# Side-chain replacements in an antibody Fv designed against an ArnR1-like protein

The target is an ArnR1-like winged helix-turn-helix domain-containing protein from Candidatus Bathyarchaeota archaeon, possibly represented here by a single domain.

Target sequence: MSIEEPIMDAISRILSKLADGLDEDTVSSDNDSSKFIPILLRLGLLEIRRVGGRNVYVTSVRGKVLLEEYGSFKKSFSNIG

Starting Fv: VH: QVQLQQSDAELVKPGASVKISCKASGYTFTLFTMHWVKQKPEQGLEWIGYIDPYDGSTKYNEKFKGKATLTADKSSSTAYMQLNSLTSEDSAVYFCKMPLGLYWGQGTTLTVSS VL: DIVMTQSQKFMSTSLGNRVSVTCKASQNIDDDLAWFQQKPGQSPKTLIYSASYRQSGVPDRFTGSGSGTDFTLTINNVQSEDLAEYFCQQHLFQPTTFGGGTKLEIK

Here is the predicted structure of the unmutated complex.
């Protein structure tokens, strides 16, 4: 079994995918998203919006800032190393 | 420098198909979803869908299911959108973009003409 | 689908003035609205996300306000480079949808 990608890379992908909200059914069908959702909600990086009686998951402002910062950070370290 | 370089303008006949490319550079391609947007004069912008280059998963605007097919090639850091069964209503400028509007491609003009 | 309406298709102003572009959503979208600028012949550029948060690199003369269904992009001290079309986009519910745009002309 290969080592899974760094956890921050996985978080970045999830925050990227949820930057424009996804309904609960779509999120629950994605295995990686459902695994990290609880911790990302607790950290305030994701939020739940109730739209027309349905739950929608969306990356919070804090999550969007982190996504931009991590993308910038990762690029800088790749260039060094 | 992050760049999304799209393929050249296309002039095609109705009923044909076209494949538009979007080559990413300056960042790790698999960390961000790639979105596609259609722009027609007078109609503004429409979201087509996205692809997650990490695992190839896609999400489409229902309006574009069957019209558009999104793919990605990790080895070349290139996303693709194929448009099928072209009609004059498909004439537009098509953009690829990263989430949050971080970067947009320069656009690919598609003209469908008899 | 959530319909985003920009009732003003065209606006004209002078350098140094303050102008407001409005956008209305067909249902509550909380604060999940973005504003884009598109200059002639160019791709769009994000100015504001989440109603009021400026994207990095965007001048502070651009401000966003509103929540729920009524949103405003305000451009203070309009500059010649602000000649563009401005679009709103709701980014809460899929499909994400855009307003029809407001073209700003500078006399």
């Amino acid at each position: 079994m290969s080592i899974e990608e760094p956890i921050m890379d996985a978080i970045s992908r999830i925050l990227s995918k949820l930057a424009d909200g996804l309904d609960e059914d779509t999120v629950s069908s994605d295995n990686d998203s459902s695994k990290f959702i609880p911790i990302l909600l607790r950290l305030g990086l994701l939020e739940i919006r109730r739209v027309g009686g349905r739950n929608v998951y969306v990356t919070s402002v804090r999550g969007k800032v982190l996504l931009e910062e991590y993308g910038s950070f990762k690029k800088s370290f790749s260039n060094i190393g | 420098q992050v760049q999304l370089q799209q393929s050249d303008a296309e002039l095609v006949k109705p009923g044909a198909s076209v494949k538009i490319s979007c080559k990413a550079s300056g960042y790790t391609f698999t960390l961000f979803t790639m979105h596609w947007v259609k722009q027609k004069p007078e109609q503004g912008l429409e979201w087509i869908g996205y692809i997650d280059p990490y695992d190839g998963s896609t999400k489409y605007n229902e309006k574009f299911k069957g019209k558009a097919t999104l793919t990605a090639d990790k080895s070349s850091s290139t996303a693709y959108m194929q448009l099928n069964s072209l009609t004059s209503e498909d004439s537009a400028v098509y953009f690829c973009k990263m989430p949050l509007g971080l970067y947009w491609g320069q656009g690919t003009t598609l003209t469908v003409s008899s | 689908d959530i319909v985003m309406t920009q009732s003003q298709k065209f606006m004209s102003t002078s350098l140094g003035n303050r102008v407001s572009v409005t956008c209305k959503a067909s249902q509550n979208i909380d604060d999940d609205l973005a504003w884009f600028q598109q200059k002639p012949g160019q791709s769009p550029k994000t100015l504001i996300y989440s109603a009021s948060y400026r994207q990095s690199g965007v001048p502070d003369r651009f401000t966003g306000s509103g929540s729920g269904t009524d949103f405003t992009l305000t451009i203070n001290n309009v500059q010649s480079e602000d000649l563009a079309e401005y679009f709103c986009q709701q980014h809460l519910f899929q499909p994400t949808t855009f307003g029809g745009g407001t073209k700003l002309e500078i006399k």

The site spans helical residues from Asp9 to Lys17 and Val61 to Gly71, the loop from Ala19 to Leu22, and strands bearing Arg49, Val51 and Val56. Binder residues are always labelled heavy or light; unlabelled residues belong to the target. Numbering is sequential along each chain and follows no antibody scheme.

All structures and binding outcomes here are computed, not measured. Each step modifies the working design, the best so far, and is compared with it.

## Step 1

Light p.Asp30Ala removes a salt bridge to Arg49, and light p.Tyr53Met replaces a ring resting on Val61. Predicted binding is essentially unchanged, and the starting design stays. The methionine still meets Val61, while the alanine only grazes Arg49. Light Asp32, also paired with Arg49, may cushion the loss.

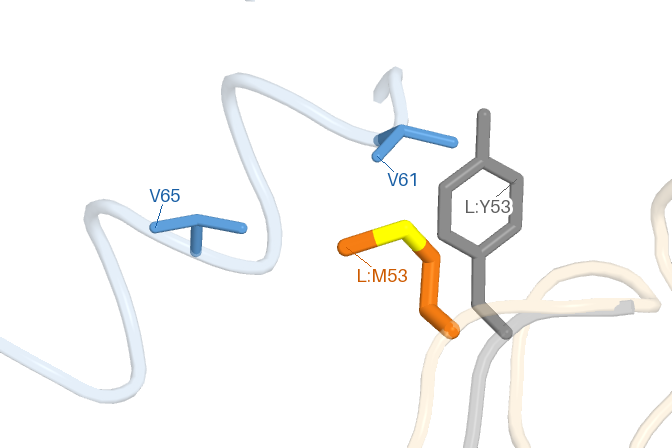
Light p.Tyr53Met beside Val61 and Val65, with the old side chain gray, the new one orange and target residues blue. Here and below, any dashes link polar atoms that lie close in one sampled model; the description keeps to bonds found in a majority of the models.

## Step 2

Heavy p.Leu100Tyr alters a contact with Ala19 and Lys64, and light p.Leu92Phe one with Arg49 and Val51. The pair is computed to be unfavorable. Both rings keep those partners and the tyrosine hydrogen-bonds to Glu68, but bonds from light Gln55 to Glu68 and light His91 to Gly21 disappear. The added bulk may displace neighbors.

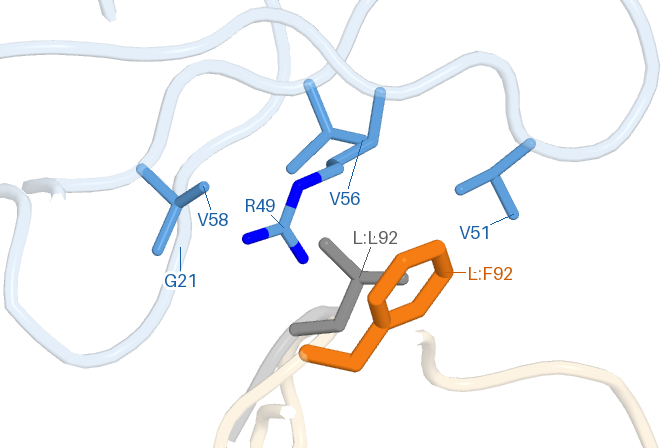
Light p.Leu92Phe near Gly21, Arg49 and Val51.

## Step 3

Heavy p.Ser57Asn changes a residue that skims Lys17; light p.His91Tyr changes one that touches Asp20 and bonds to the Gly21 backbone. Predicted binding is reduced. The asparagine has no stable contact, and the tyrosine trades the Gly21 bond for one to Lys64. That trade, or light Gln55 losing Glu68, may be responsible.

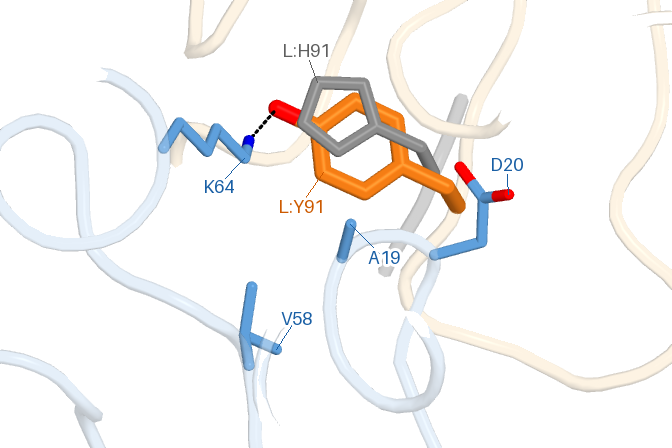
Light p.His91Tyr near Asp20 and Lys64.

## Step 4

Heavy p.Leu31Asn replaces a leucine lying against Asp9 and Lys74, heavy p.Lys59Thr a lysine bonded to Thr26, and light p.Phe93Ile a ring on Val51 and Val56. The variant is expected to be a stronger binder and becomes the working design. The asparagine hydrogen-bonds to Asp9 and, through its backbone, to Ser12. The threonine makes no lasting contact, and the isoleucine retains Val56. A polar partner plausibly suits Asp9, although no replacement is tested alone.

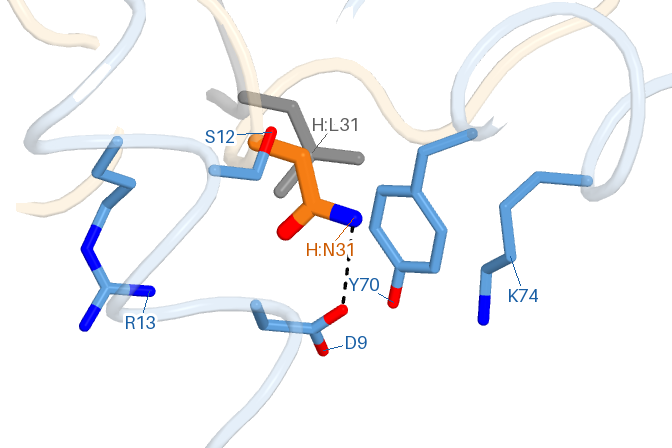
Heavy p.Leu31Asn among Asp9, Ser12 and Arg13.

## Step 5

Light p.Leu33Val affects a residue without steady contacts. Light p.Leu92Glu affects one that lies on Arg49 and Val51 and bonds to the Gly21 backbone. The modelled interface improves, and both are carried forward. The glutamate keeps the side-chain contacts and forms a salt bridge with Arg49, as does light Asp31. The valine remains off the target, so charge pairing is the likelier cause.

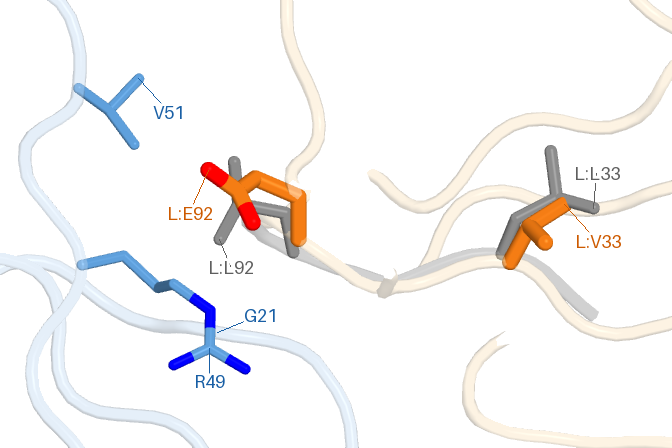
Light p.Leu92Glu and light p.Leu33Val, with Gly21, Arg49 and Val51.

## Step 6

Light p.Ser50Met lengthens a residue just reaching Val61 and Lys64, while light p.Thr96Asp alters a contact with Asp20. Predicted binding is sharply reduced. The methionine settles against Val61 and Lys64, but the new carboxylate sits close to Asp20. Repulsion between the acids may outweigh the added packing.

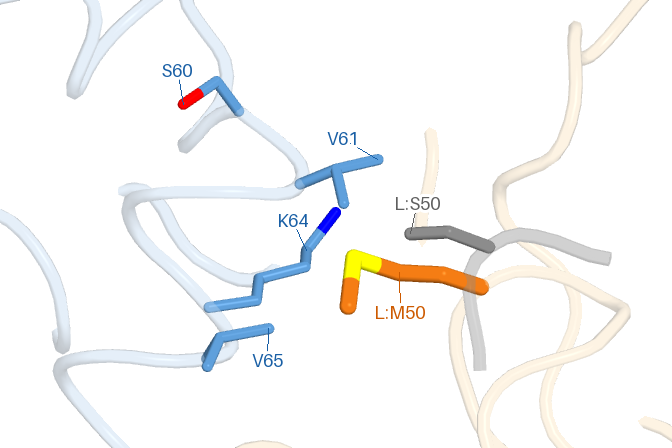
Light p.Ser50Met beside Val61 and Lys64.

## Step 7

Heavy p.Asn31Trp replaces a residue now bonded to Asp9, Ser12 and Arg13. Light p.Asp32Gln neutralizes a partner of Arg49, and light p.Tyr49Glu replaces a framework ring touching Lys64 and bonded to Glu68. Together they are expected to reduce affinity. Both new light residues engage Lys64, at the expense of their positions' bonds to Arg49 and Glu68. The tryptophan reaches Tyr70 but forfeits the Asp9 and Arg13 bonds. These losses probably exceed the gains.

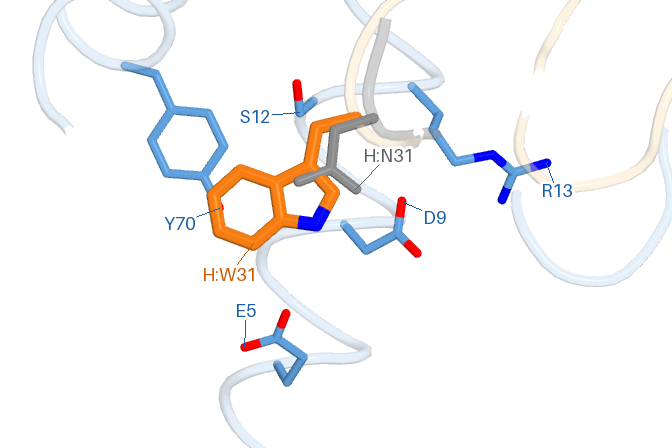
Heavy p.Asn31Trp near Asp9, Ser12 and Tyr70.

## Step 8

Light p.Gln55Leu changes a marginal contact with Glu68, light p.Glu92Phe removes an acid paired with Arg49, and light p.Ile93Phe enlarges a residue on Val51 and Val56. The modelled interface deteriorates markedly. All the new side chains lie against the target, but the salt bridge from light Asp31 to Arg49 also goes. Nonpolar contact appears a poor substitute for charge pairing here.

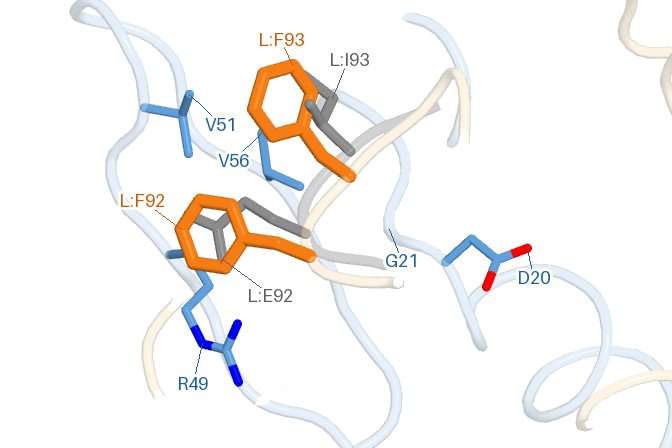
Light p.Glu92Phe and light p.Ile93Phe facing Arg49, Val51 and Val56.

## Step 9

Heavy p.Thr33His alters a contact with Ser16 and Lys17, and light p.Tyr49Trp one with Lys64 and Glu68. Predicted binding is about the same, and neither is kept. The histidine bonds to Ser16 and the tryptophan covers Val61, Lys64 and Val65. Losing the Glu68 bond and the salt bridge from heavy Asp52 to Lys17 may cancel these gains.

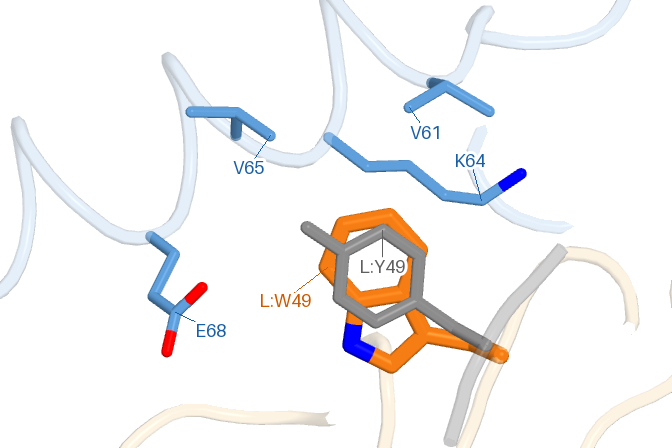
Light p.Tyr49Trp alongside Val61, Lys64, Val65 and Glu68.

## Step 10

Heavy p.Thr33Tyr enlarges the residue against Ser16 and Lys17, while light p.Glu92Asp shortens the acid bridging to Arg49. The result is expected to be a much weaker binder. The aspartate scarcely reaches Arg49, suggesting that length matters as well as charge. The tyrosine meets Lys17 but may crowd out heavy Tyr50 and heavy Asp52, which both lose that lysine.

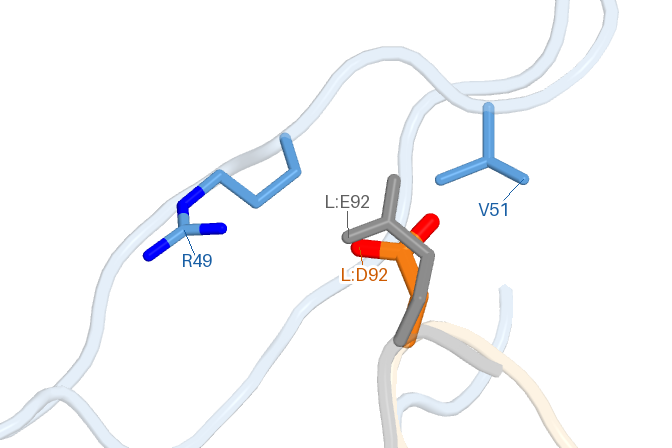
Light p.Glu92Asp beside Arg49 and Val51.

## Step 11

Heavy p.Pro99Leu replaces a CDR-H3 proline resting on Ser16, and light p.Tyr49Leu the ring engaging Lys64 and Glu68. The combination is computed to be strongly unfavorable. Heavy Leu99 contacts Leu67 instead, and light Leu49 finds no stable partner. Removing the rigid proline may also change the loop's shape.

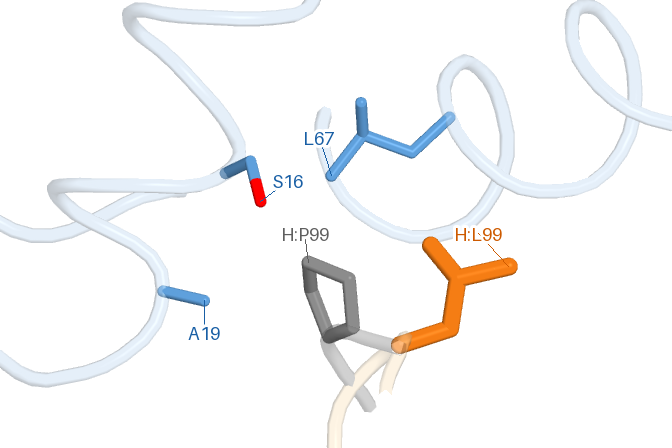
Heavy p.Pro99Leu near Ser16, Ala19 and Leu67.

## Step 12

Light p.Tyr49Val shrinks the residue engaging Lys64 and Glu68, and light p.Gln55Leu replaces one that brushes Glu68. Predicted binding is improved, and both join the working design. The valine touches Lys64 and the leucine Glu68, while new hydrogen bonds link light Ser50 to Lys64 and light Tyr53 to Glu68. The pair may let these neighbors settle closer to the helix.

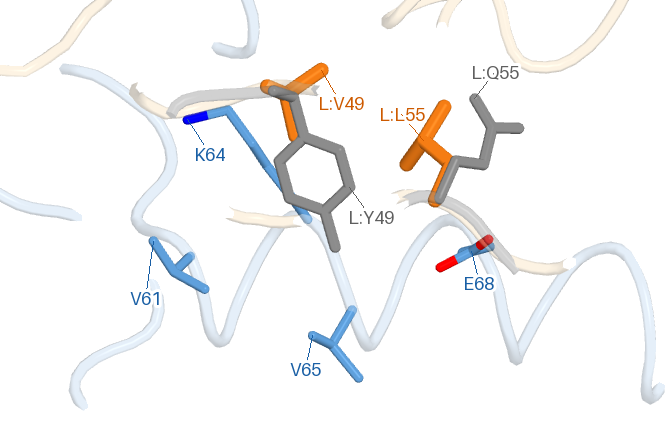
Light p.Tyr49Val and light p.Gln55Leu by Lys64 and Glu68.

## Step 13

Heavy p.Tyr50Asp removes a ring lying along Lys17, and light p.Ile93Val trims a residue spanning Val51 and Val56. The variant is expected to be a weaker binder. The aspartate fails to pair with Lys17, the valine holds only Val56, and light Gln94 loses its bonds to the Lys17 and Asp20 backbones. Both side chains may simply be too short.

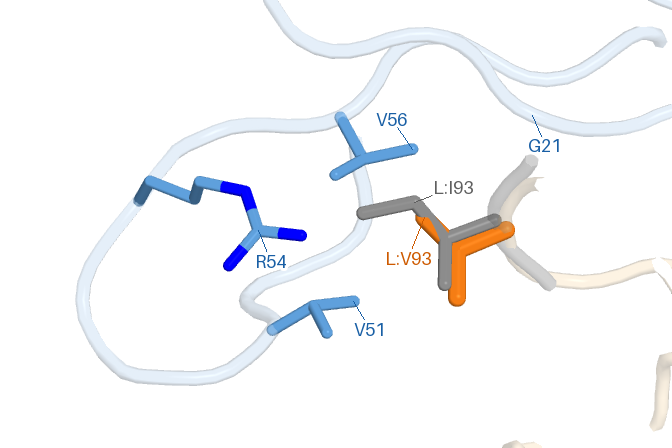
Light p.Ile93Val near Val51 and Val56.

## Step 14

Heavy p.Leu102Ile, light p.Ser50Glu and light p.Thr96Val alter residues contacting Glu68, Lys64 and Asp20, respectively. They are expected to reduce affinity greatly. The glutamate bridges to Arg49 and Lys64 and the valine keeps Asp20, but the isoleucine nearly leaves Glu68. Light Val49 also loses Lys64, and light Tyr53 its Glu68 bond. New salt bridges apparently cannot offset a poorer fit along this helix.

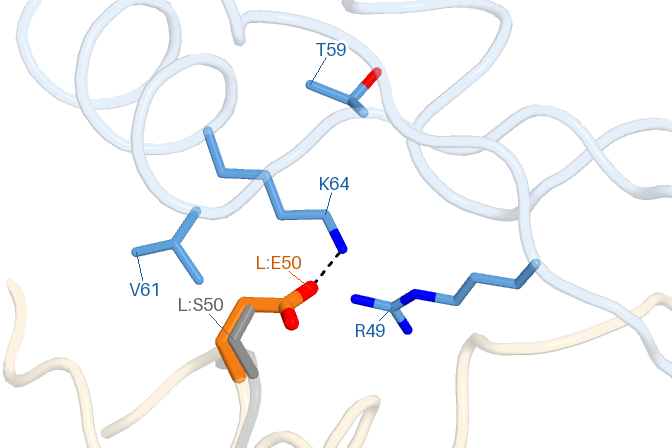
Light p.Ser50Glu with Arg49, Val61 and Lys64.

## Step 15

Heavy p.Thr28Ala changes a residue with no regular partner, and heavy p.Asn31Gln extends the one bonded to Asp9, Ser12 and Arg13. The modelled interface deteriorates. The alanine touches Lys74, and the glutamine bonds to Arg13 but not to Asp9 or Ser12. The longer amide probably fits this spacing less well.

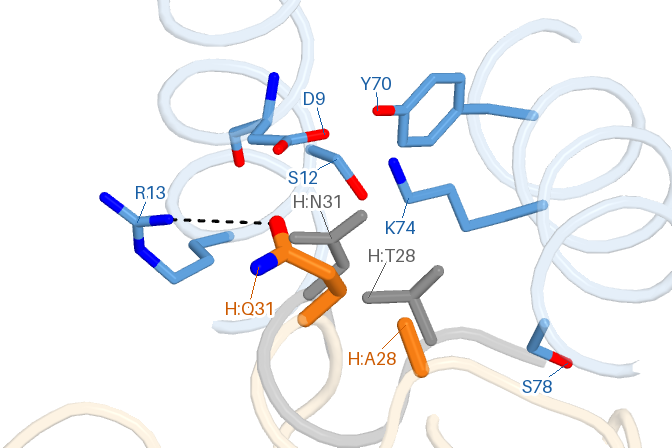
Heavy p.Asn31Gln and heavy p.Thr28Ala, with Asp9, Arg13 and Lys74.

## Step 16

Heavy p.Asn31Leu restores leucine at the position bonded to Asp9, Ser12 and Arg13, and light p.Glu92Phe replaces the glutamate paired with Arg49. Predicted binding is greatly reduced. The leucine rests on Asp9, Tyr70 and Lys74, and the phenylalanine on Arg49 and Val51. Neither retains its predecessor's polar bonds, which likely explains the decline.

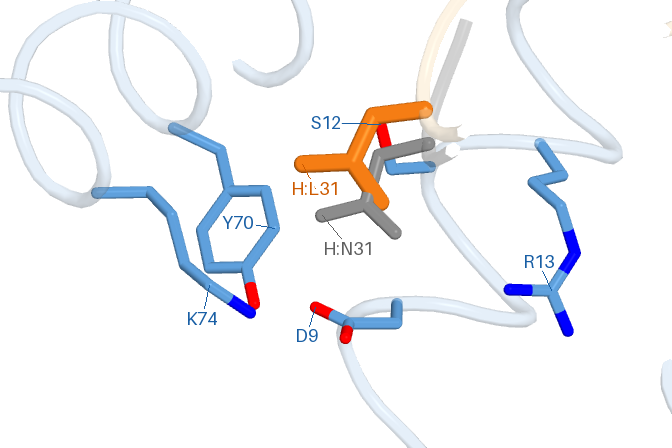
Heavy p.Asn31Leu among Asp9, Tyr70 and Lys74.

## Step 17

Light p.Asp32Tyr and light p.Glu92Tyr replace acids paired with Arg49, while light p.Ser50Trp replaces the serine bonded to Lys64. The set is computed to be highly unfavorable. The complex cannot be modelled reliably, so contacts offer no explanation, though lost charge and added bulk are plausible causes.

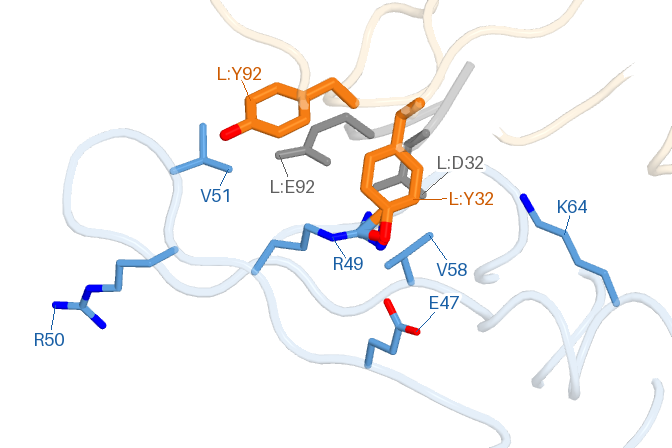
Light p.Glu92Tyr and light p.Asp32Tyr, with Arg49, Val51 and Lys64.

## Final design

The best design is the one from step 12. It carries heavy p.Leu31Asn and p.Lys59Thr, with light p.Leu33Val, p.Tyr49Val, p.Gln55Leu, p.Leu92Glu and p.Phe93Ile. Its interface is modelled with confidence, and it is expected to be a far stronger binder than the start.

Final Fv: VH: QVQLQQSDAELVKPGASVKISCKASGYTFTNFTMHWVKQKPEQGLEWIGYIDPYDGSTTYNEKFKGKATLTADKSSSTAYMQLNSLTSEDSAVYFCKMPLGLYWGQGTTLTVSS VL: DIVMTQSQKFMSTSLGNRVSVTCKASQNIDDDVAWFQQKPGQSPKTLIVSASYRLSGVPDRFTGSGSGTDFTLTINNVQSEDLAEYFCQQHEIQPTTFGGGTKLEIK

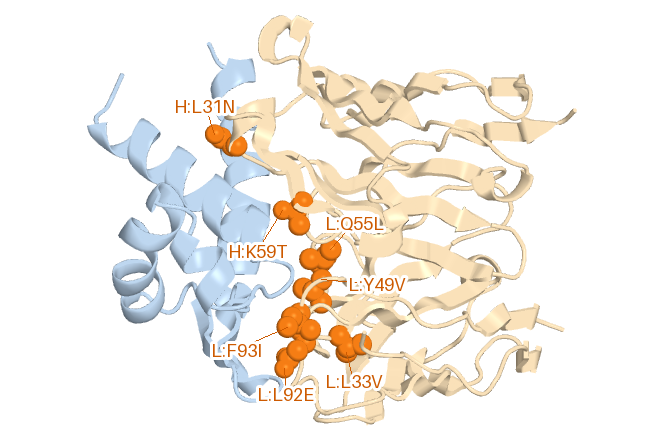
The final complex, with the target pale blue, the binder pale orange and side chains that differ from the start as orange spheres.

## What the target wants from a binder

Because replacements always come in groups, single-position preferences are inferred. Around Arg49, the predictions favor an acidic cluster: aspartates at light 30 to 32 and the longer glutamate at light 92. At heavy 31 they favor asparagine, which bonds to the Asp9 helix, over leucine, glutamine or tryptophan.

Along Lys64 and Glu68, the favored arrangement combines nonpolar light Val49, light Leu55, heavy Leu100 and heavy Leu102 with hydrogen bonds from light Ser50 and light Tyr53. Light Ile93 covers Val51 and Val56, and light His91 and light Gln94 hold the loop at Asp20 and Gly21. Heavy Pro99 meets Ser16, while heavy Tyr50 and heavy Asp52 engage Lys17.

The predictions argue against aromatic rings or a shortened acid at light 92, larger residues at light 50, and an acid at light 96 beside Asp20. More generally, they disfavor new contacts that come at the cost of established bonds nearby.